Target: Type IV secretion system putative lipoprotein virB7, from Dyella

Target sequence: MKRLIAVALATLALAACSSGPSTDDVKAAVRKQMTAIGGSQAADLYAREIDAIKVLGCKSVDHGYECDVQGVGGVQRQRFVKTDDGWALAQ

Starting nanobody, numbered sequentially along the chain: QVQLQESGGGLVQPGGSLRLSCAASGFDVHYMMVSWVRQAPGEGREWVSSIEIPSPHVYYADSVKGRFTIARDNVKNTLYLLMDSLKSDDTAVYYCARMRDVEYFTQSWGQGTQVTVSS

The two are predicted to dock like this:
């Protein structure tokens, strides 16, 4: 009787850490900027438009991440930077 | 693209009044909100007042309610801030700003006008 010893190679899949902003990160950044320009009332007033935001993808650039951001009016490329207070739209 | 220019700042005594103006030039046919935002020395920007477009609801920060009035002249494409009962705490650079579209995150800011309230 031949005993086959199967050596199971356990491949550890390294989880790719996303360093770019998520959809939730982008929504928070937009809320923060809306509050800065129009107070908390503006963020509340446009909550549906903010909640419709979806990040389609991001790529790293020299200063932050360039992301394709889908909203109610279409897709726009925007740049985001990480700050001490979370993600912010780059100007 | 729009260009914004504030004017009407100056030195005024406590209890005094000023009228700030923000003239817009250039091409900008779509915007949702126009605002006044101020920045005191050594501080971050503080939102002061806004008008929504096209339904002209107005909003004020609590610190200025009852003293400041935002108004818009649609014919001249000019935004005003009427400031009464001025206090030393109102000393700041005052900016006007426009939000065009939340999904495009486009904002336009002026260069600011200095208001100084001093005895």
């Amino acid at each position: 009787m031949k005993r086959l010893i199967a050596v199971a190679l356990a491949t550890l899949a390294l989880a790719a850490c996303s360093s770019g902003p998520s959809t939730d990160d982008v929504k928070a950044a937009v809320r923060k900027q809306m509050t800065a320009i129009g107070g908390s009332q503006a963020a509340d007033l446009y909550a549906r438009e903010i909640d419709a935001i979806k990040v389609l993808g991001c790529k790293s650039v020299d200063h932050g991440y360039e992301c394709d951001v889908q909203g109610v009016g279409g897709v726009q490329r925007q740049r985001f930077v990480k700050t001490d207070d979370g993600w912010a739209l780059a100007q | 693209q729009v260009q914004l220019q504030e004017s009407g700042g100056g030195l005024v005594q406590p209890g005094g009044s000023l009228r700030l103006s923000c003239a817009a030039s250039g091409f900008d046919v779509h915007y949702m909100m126009v605002s006044w935002v101020r920045q005191a020395p050594g501080e971050g920007r503080e939102w002061v007042s806004s008008i929504e477009i096209p339904s002209p609801h107005v909003y004020y920060a609590d610190s200025v309610k009852g003293r400041f009035t935002i108004a818009r002249d649609n014919v001249k494409n000019t935004l005003y801030l009427l400031m009464d009962s001025l206090k030393s705490d109102d000393t700041a650079v005052y900016y006007c700003a426009r939000m065009r579209d939340v999904e495009y995150f486009t904002q336009s800011w002026g260069q600011g006008t200095q208001v100084t309230v001093s005895s």

All structures and binding outcomes here are computational predictions, and none has been measured.

## Design 1

With S35E, Y59V and F105A, the complex is predicted to form less readily than with the starting nanobody, which remains the baseline. Originally, binder Ser35 hydrogen-bonds to the backbone of target Ile37, Tyr59 rests on target Gln41, and Phe105 in CDR3 sits against target Val30, Ile53, Val69 and Gln78. The variant has no reliable pose. Removing a ring from a largely hydrophobic patch and placing a charge beside Ile37 are both plausible costs.

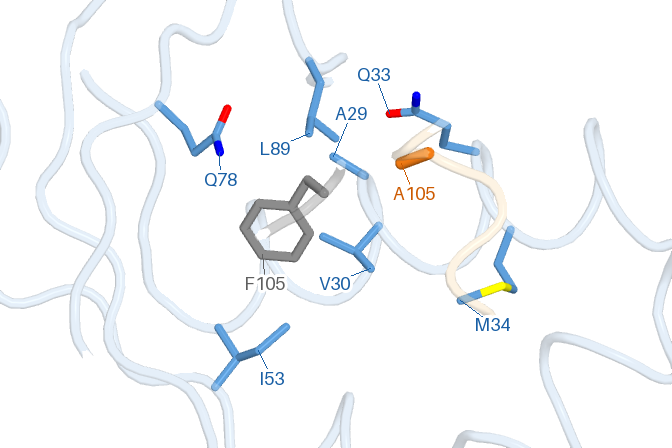
F105A laid onto the baseline pose near target Val30, Ile53 and Gln78, with the old side chain gray, the new one orange and target residues blue. Dashes in these pictures mark polar contacts in a single prediction; the discussion ignores those that don't recur across predictions.

## Design 2

Binding is modelled for Y104F, which neither helps nor hurts, and the mutation is not kept. Binder Tyr104 in CDR3 hydrogen-bonds to the backbone of target Gly73 and lies against Gln76. Phenylalanine, lacking the hydroxyl, only grazes target Gly71 and Gln76. New contacts elsewhere, including a hydrogen bond from binder Tyr59 to the target Gly38 backbone, may offset the loss.

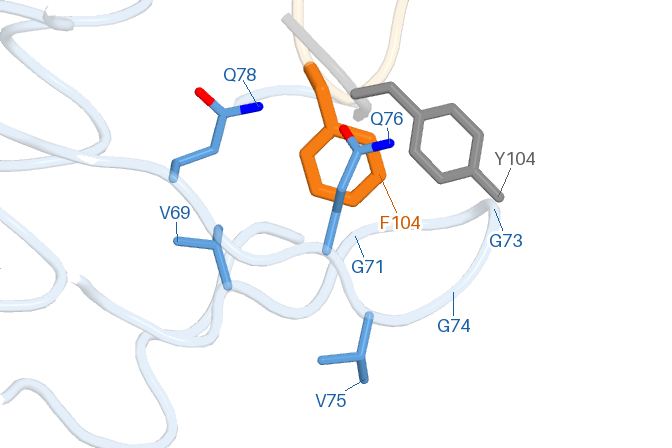
Y104F beside target Gly71, Gly73 and Gln76.

## Design 3

The predicted affinity of the S35M, S50N, M99W variant probably sinks below the baseline, so it is dropped. Binder Ser35 and Ser50 are small residues facing the end of a target helix at Ile37 and Gly38, while binder Met99 contacts target Met34. All three replacements are larger and may crowd this surface, though the modelled complex is too uncertain to show it.

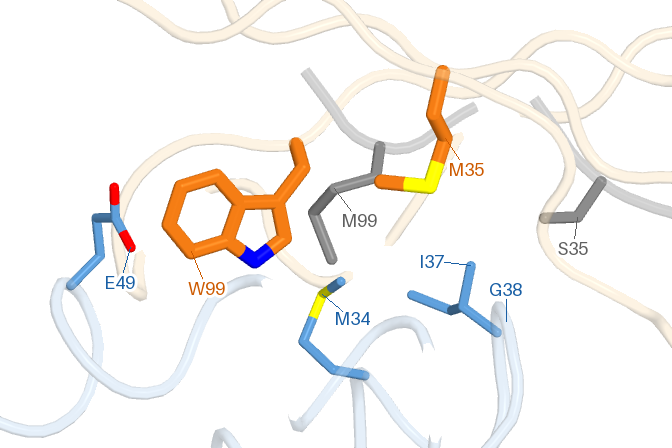
M99W and S35M with target Met34, Ile37 and Gly38.

## Design 4

After S50T, E52D and V102I, the complex is expected to form less readily, and the baseline stands. Binder Ser50 and Glu52 in CDR2 only brush the target, whereas Val102 in CDR3 packs against target Met34 and Glu49. The mutations are conservative, yet the variant cannot be placed with confidence. The contacts do not explain why.

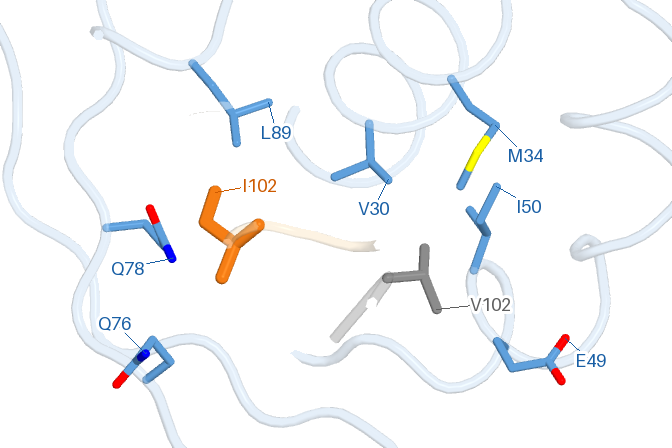
V102I laid onto the baseline pose near target Met34, Glu49 and Ile50.

## Design 5

Y59G leaves computed binding about the same and is not carried forward. Binder Tyr59 in CDR2 leans on target Gln41, which glycine hardly reaches. Since the whole ring can go without an evident penalty, this contact seems to contribute little in the starting pose.

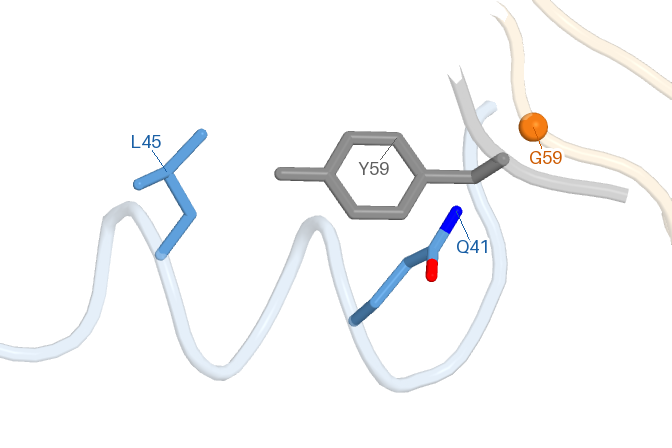
Y59G next to target Gln41 and Leu45.

## Design 6

With E52N, Y104K and F105E, predicted affinity probably falls below the baseline, and none is kept. Binder Glu52 has little contact to lose. The two CDR3 aromatics have more, with Tyr104 on target Gln76 and Phe105 on the target patch of Val30, Ile53 and Val69. No dependable pose emerges, but a glutamate would presumably pay heavily to shed water against those nonpolar side chains.

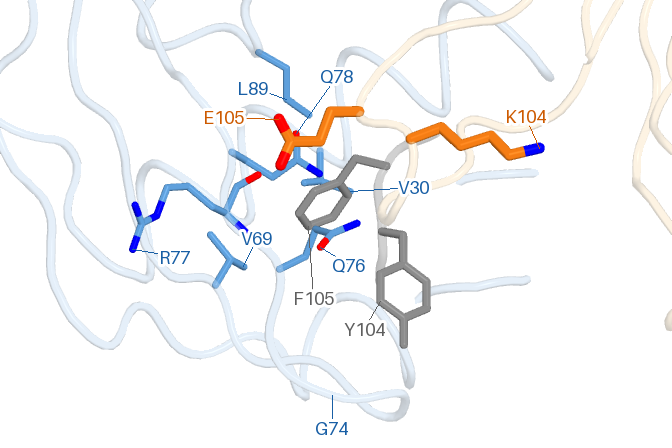
F105E and Y104K laid onto the baseline pose near target Val30, Val69, Gln76 and Gln78.

## Design 7

Upon M32Q, Y59S and F105Y, the complex is predicted to form as readily as before, leaving the baseline unchanged. Binder Gln32 gives up methionine's contact with target Tyr46, while Ser59 gains a hydrogen bond to target Gln41. Binder Tyr105 leaves target Val30, Ile53 and Val69 to lie against Gln76, Gln78 and Leu89, a more polar setting that may suit its hydroxyl. Gains and losses may roughly cancel.

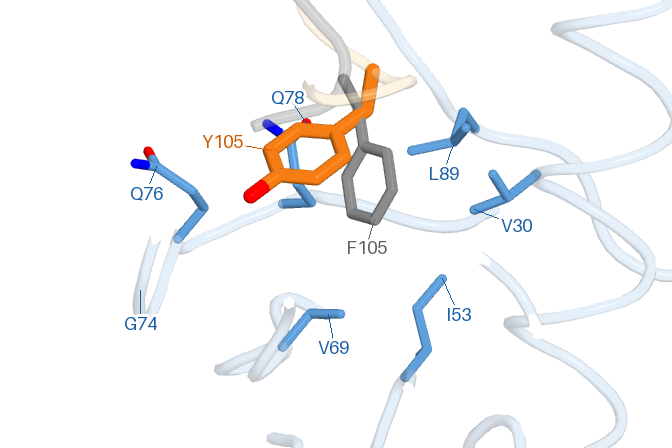
F105Y among target Val30, Ile53, Gln76, Gln78 and Leu89.

## Design 8

Binding is computed for S35E, Y104R and F105M, which together hurt it and are discarded. Glutamate again replaces the binder serine that bonds to the target Ile37 backbone, and CDR3 loses the rings that meet target Gln76 and the Val30 patch. Methionine is hydrophobic but does not rescue this combination. Without a trustworthy pose, the loss cannot be traced to one mutation.

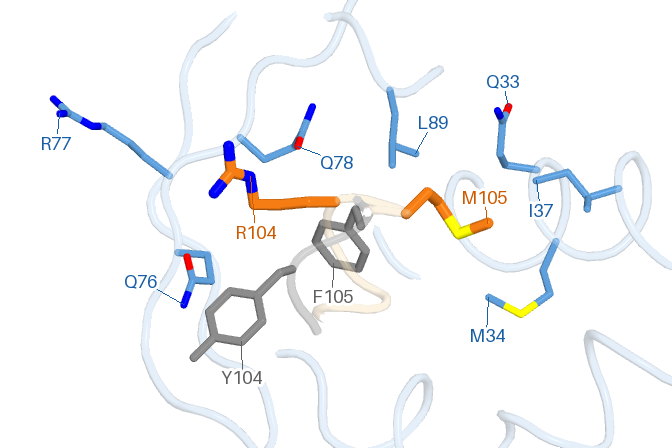
F105M and Y104R with target Met34, Ile37, Gln76 and Gln78.

## Design 9

The Q107W variant's predicted affinity probably rises far above the baseline, and it becomes the new baseline. Binder Gln107 in CDR3 hydrogen-bonds to target Gln33 and touches Ile37. Tryptophan gives up that bond and packs against Ile37, suggesting that a broad nonpolar face is worth more on this helix than a polar contact. Elsewhere, binder Ser50 gains a hydrogen bond to the target Gly38 backbone, and the binder Met32 backbone gains one to target Tyr46, so better overall seating may contribute.

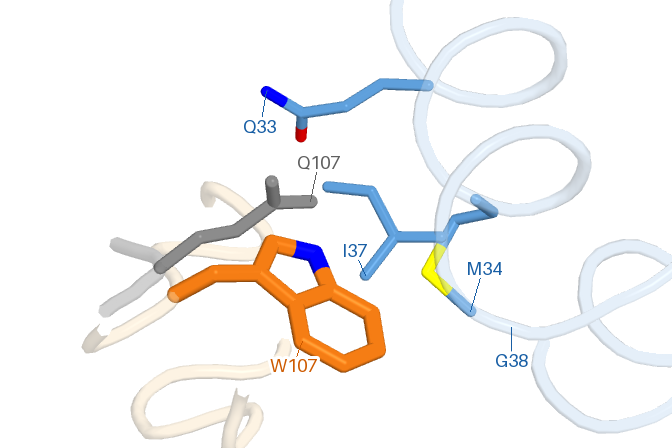
Q107W beside target Gln33, Met34, Ile37 and Gly38.

## Design 10

With E103L, Y104N and F105K, the complex is predicted to form far less readily, so the Q107W baseline stays. In that baseline, binder Phe105 nestles among target Val30, Met34, Glu49, Ile50 and Ile53. Lys105 abandons this site, and binder Asn104 retains only a faint touch on target Gln76 and Gln78. Binder residue 103, now leucine, moves from the target loop around Val72 onto Ile53 and Val69.

The pose shifts, and binder Ser35 and Ser50 lose their hydrogen bonds to the target backbone. One reading is that the hydrophobic patch rejects lysine and takes leucine instead, pulling the binder out of position.

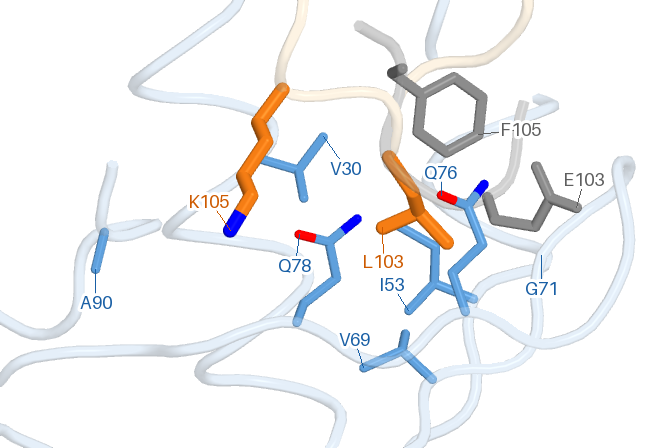
E103L and F105K, with the old binder laid onto the new pose, near target Ile53, Val69, Gln78 and Ala90.

## Design 11

Y104F, now modelled alongside Trp107, neither helps nor hurts predicted binding and is set aside. Binder Tyr104 contacts target Gln76, and phenylalanine extends this to Gly74 and Val75, while binder Val102 loses target Glu49. The hydroxyl appears dispensable here.

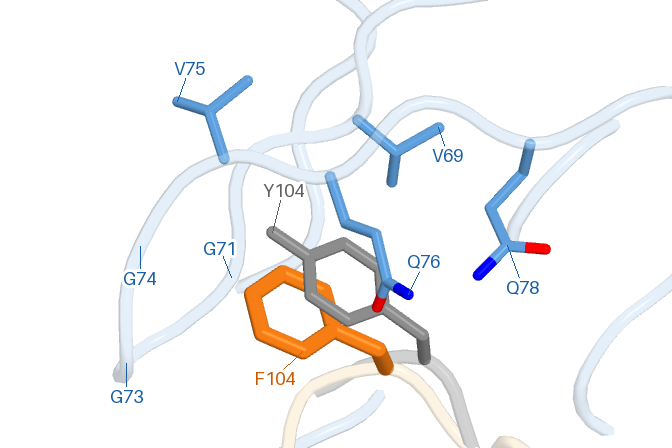
Y104F near target Gly74, Val75 and Gln76.

## Design 12

The M99L variant's computed affinity probably stays level with the baseline, which keeps methionine. Either side chain at this CDR3 position packs against target Met34 and Tyr46, as expected for nonpolar residues of similar size. Binder Trp107 picks up contacts with target Gln33 and Met34, without a clear benefit.

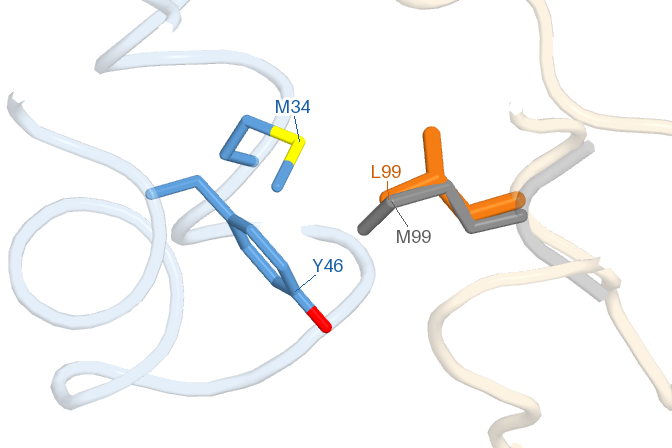
M99L with target Met34 and Tyr46.

## Design 13

Upon E52R, M99I and W107R, the complex is expected to form far less readily, and the baseline holds. Binder Glu52 lies against target Leu45, Met99 against target Met34 and Tyr46, and Trp107 against target Ile37. The variant yields no credible pose. Losing the tryptophan is a likely cost given Design 9, though a long cation near Leu45 or a branched side chain at binder position 99 may add to it.

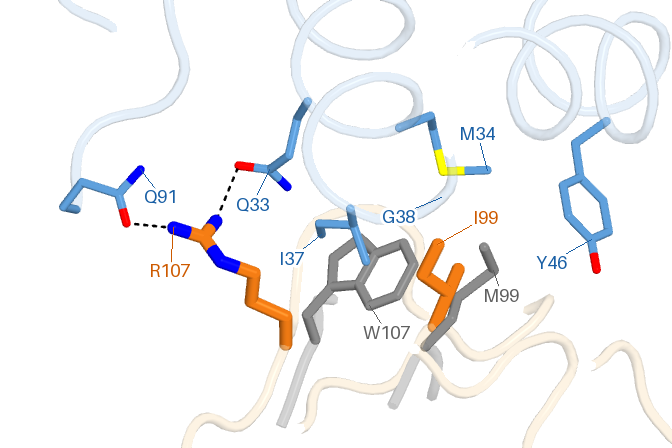
W107R and M99I near target Gln33, Met34, Ile37 and Tyr46.

## Design 14

Binding is modelled for M33L, D101V and Y104F, which together help it greatly and join Q107W in the new baseline. Binder residue 33 in CDR1 moves from target Gly38 and Ala42 onto Tyr46. Binder Asp101 has no stable contact, but Val101 packs against target Tyr46, Glu49 and Val72, and the mutation also removes a negative charge that might repel Glu49. Binder Phe104 leaves target Gln76 for Val26, Val30, Ile53, Val69 and Gln78. In CDR2, Glu52 and His57 gain hydrogen bonds to target Tyr46 and Gln41, respectively.

Y104F alone is neutral in Design 11, so the gain needs at least one of its companions. They may reseat CDR3 so that the ring can reach the hydrophobic patch.

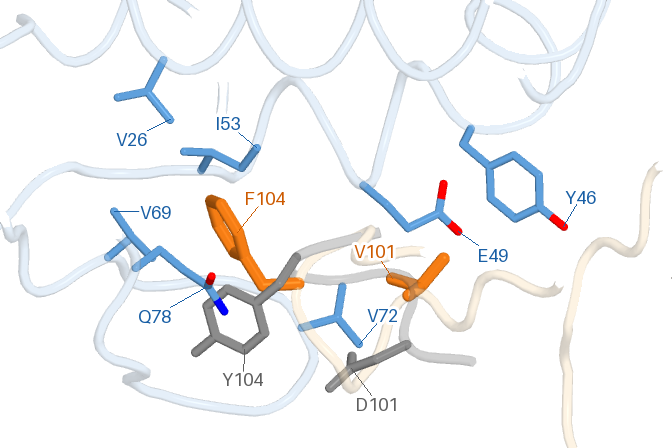
Y104F and D101V among target Val26, Tyr46, Glu49, Ile53, Val69 and Val72.

## Design 15

The predicted affinity of the V34M, I53P, V102P variant probably sinks far below the baseline, and it is dropped. Binder residue 34 makes no lasting contact either way, and Pro53 only skims target Leu45 and Tyr46. Binder Pro102 keeps the backbone hydrogen bond to target Gln76 but loses valine's contact with Gly73. The hydrogen bonds from binder Trp47, Glu52 and His57 also disappear. Proline restricts the backbone, so distortion of CDR2 or CDR3 is a plausible cause.

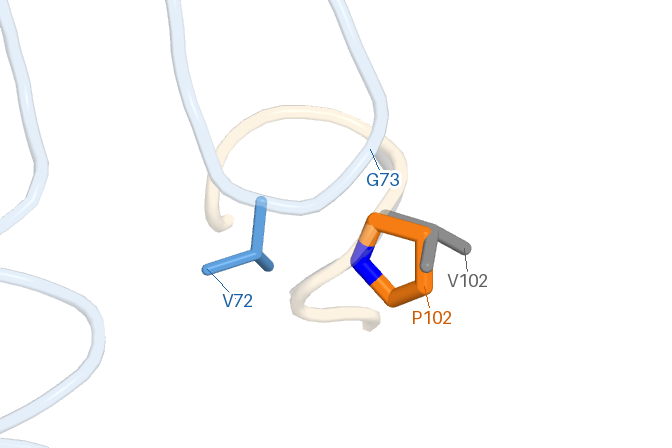
V102P beside target Val72 and Gly73.

## Design 16

With E103L alone, the complex is predicted to form far less readily, so glutamate stays. Binder Glu103 scarcely meets target Gln76 and Gln78, whereas leucine settles on Gly73 and the pose shifts. Binder Leu33 loses target Tyr46, and binder Ser50 and His57 lose their hydrogen bonds to target Gly38 and Gln41. A charged residue that is comfortable in water may help orient CDR3 even with little direct contact.

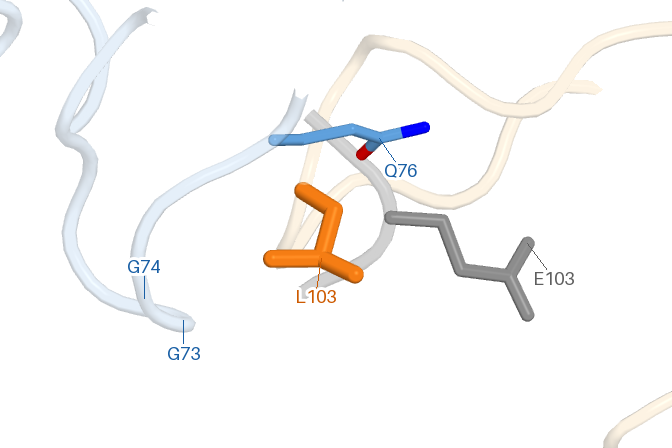
E103L near target Gly73, Gly74 and Gln76.

## Design 17

M32Y, V34M and M99L together neither help nor hurt computed binding and are not adopted. Binder Met32 only grazes target Tyr46, and neither Tyr32 nor Met34 of the binder holds a steady contact. Binder Leu99 again preserves the packing against target Met34 and Tyr46. The hydrogen bond from binder Glu52 to target Tyr46 is lost without an evident cost, suggesting that it is not essential.

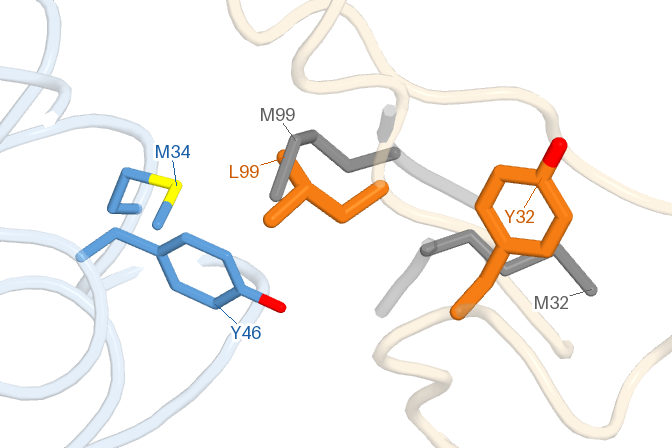
M99L and M32Y with target Met34 and Tyr46.

## Design 18

With M99L, V102P and E103R, predicted affinity probably drops below the baseline, which is retained. Binder Leu99 keeps methionine's contacts, and Arg103 stays as peripheral as glutamate. Binder Pro102 again loses target Gly73, and binder His57 lets go of target Gln41 and Leu45. Because M99L is tolerated in Designs 12 and 17, the proline or the charge reversal is the likelier cause.

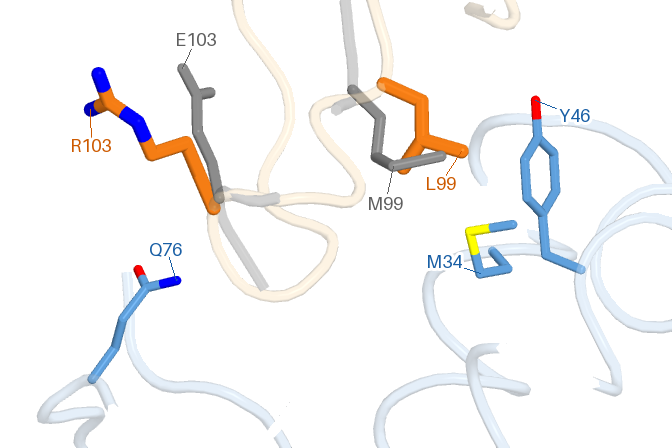
M99L and E103R with target Met34, Tyr46 and Gln76.

## Design 19

Upon E52V, P54G and V102P, the complex is expected to form less readily, and the baseline is unchanged. Binder Val52 trades the hydrogen bond to target Tyr46 for contact with Leu45, while binder residue 54 stays off the interface. Binder Pro102 once more loses target Gly73, and binder His57 and Tyr59 lose their hydrogen bonds to target Gln41 and Gly38. V102P is a recurring suspect but is never isolated, and a more flexible CDR2 could also contribute.

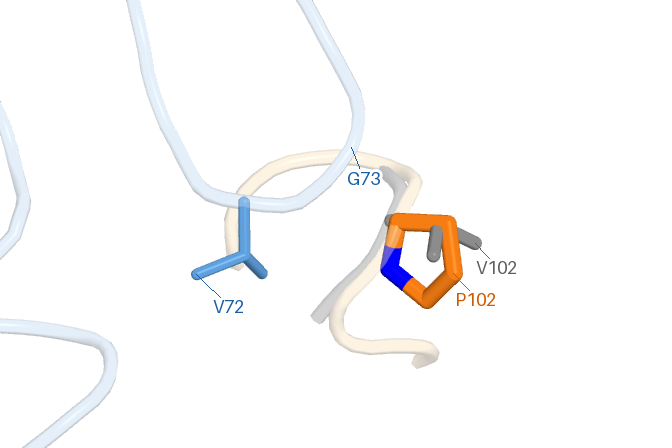
V102P next to target Val72 and Gly73.

## The best design

Design 14 is the best overall. It carries M33L, D101V, Y104F and Q107W, has a confidently modelled interface, and is predicted to bind far better than the starting nanobody.

Final sequence: QVQLQESGGGLVQPGGSLRLSCAASGFDVHYMLVSWVRQAPGEGREWVSSIEIPSPHVYYADSVKGRFTIARDNVKNTLYLLMDSLKSDDTAVYYCARMRVVEFFTWSWGQGTQVTVSS

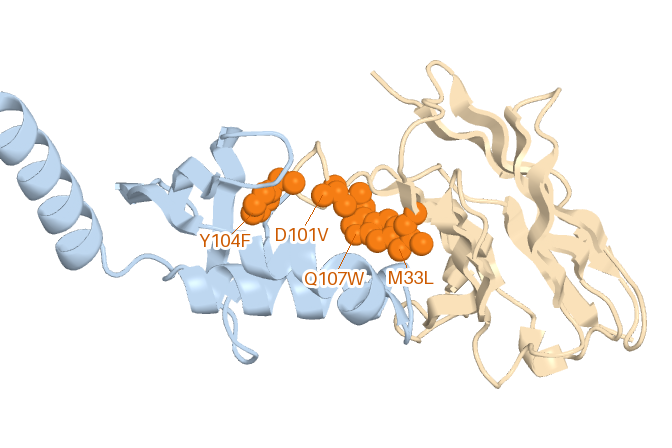
The final complex, with the target pale blue, the binder pale orange and the side chains that differ from the start as orange spheres.

## What this target wants

The predictions favor a CDR3 that covers the target's nonpolar surfaces. The clearest single gain is tryptophan at binder position 107, against the target helix around Ile37. Phenylalanines at binder 104 and 105 share the patch around target Val30 and Ile53. Binder Leu33 and Val101 pack against target Tyr46, though their benefit is seen only together with Phe104. Methionine or leucine serves at binder 99.

Around this core, the models favor keeping small serines at binder 35 and 50, which hydrogen-bond to the target backbone at Ile37 and Gly38, with framework Trp47 and Trp109 packed nearby. Binder Val102 and His57 also look worth keeping. The bond from His57 to target Gln41 is lost in every poorer variant of the best design, though this may be a symptom rather than a cause. Binder position 32 appears tolerant, as does 59 in the starting pose.

The predictions disfavor leucine in place of binder Glu103, despite that glutamate's sparse contacts. On the weaker evidence of combined mutations, they also disfavor charged residues at binder 104, 105 and 107, loss of the ring at 105, larger side chains at 35 and 50, and proline at 102.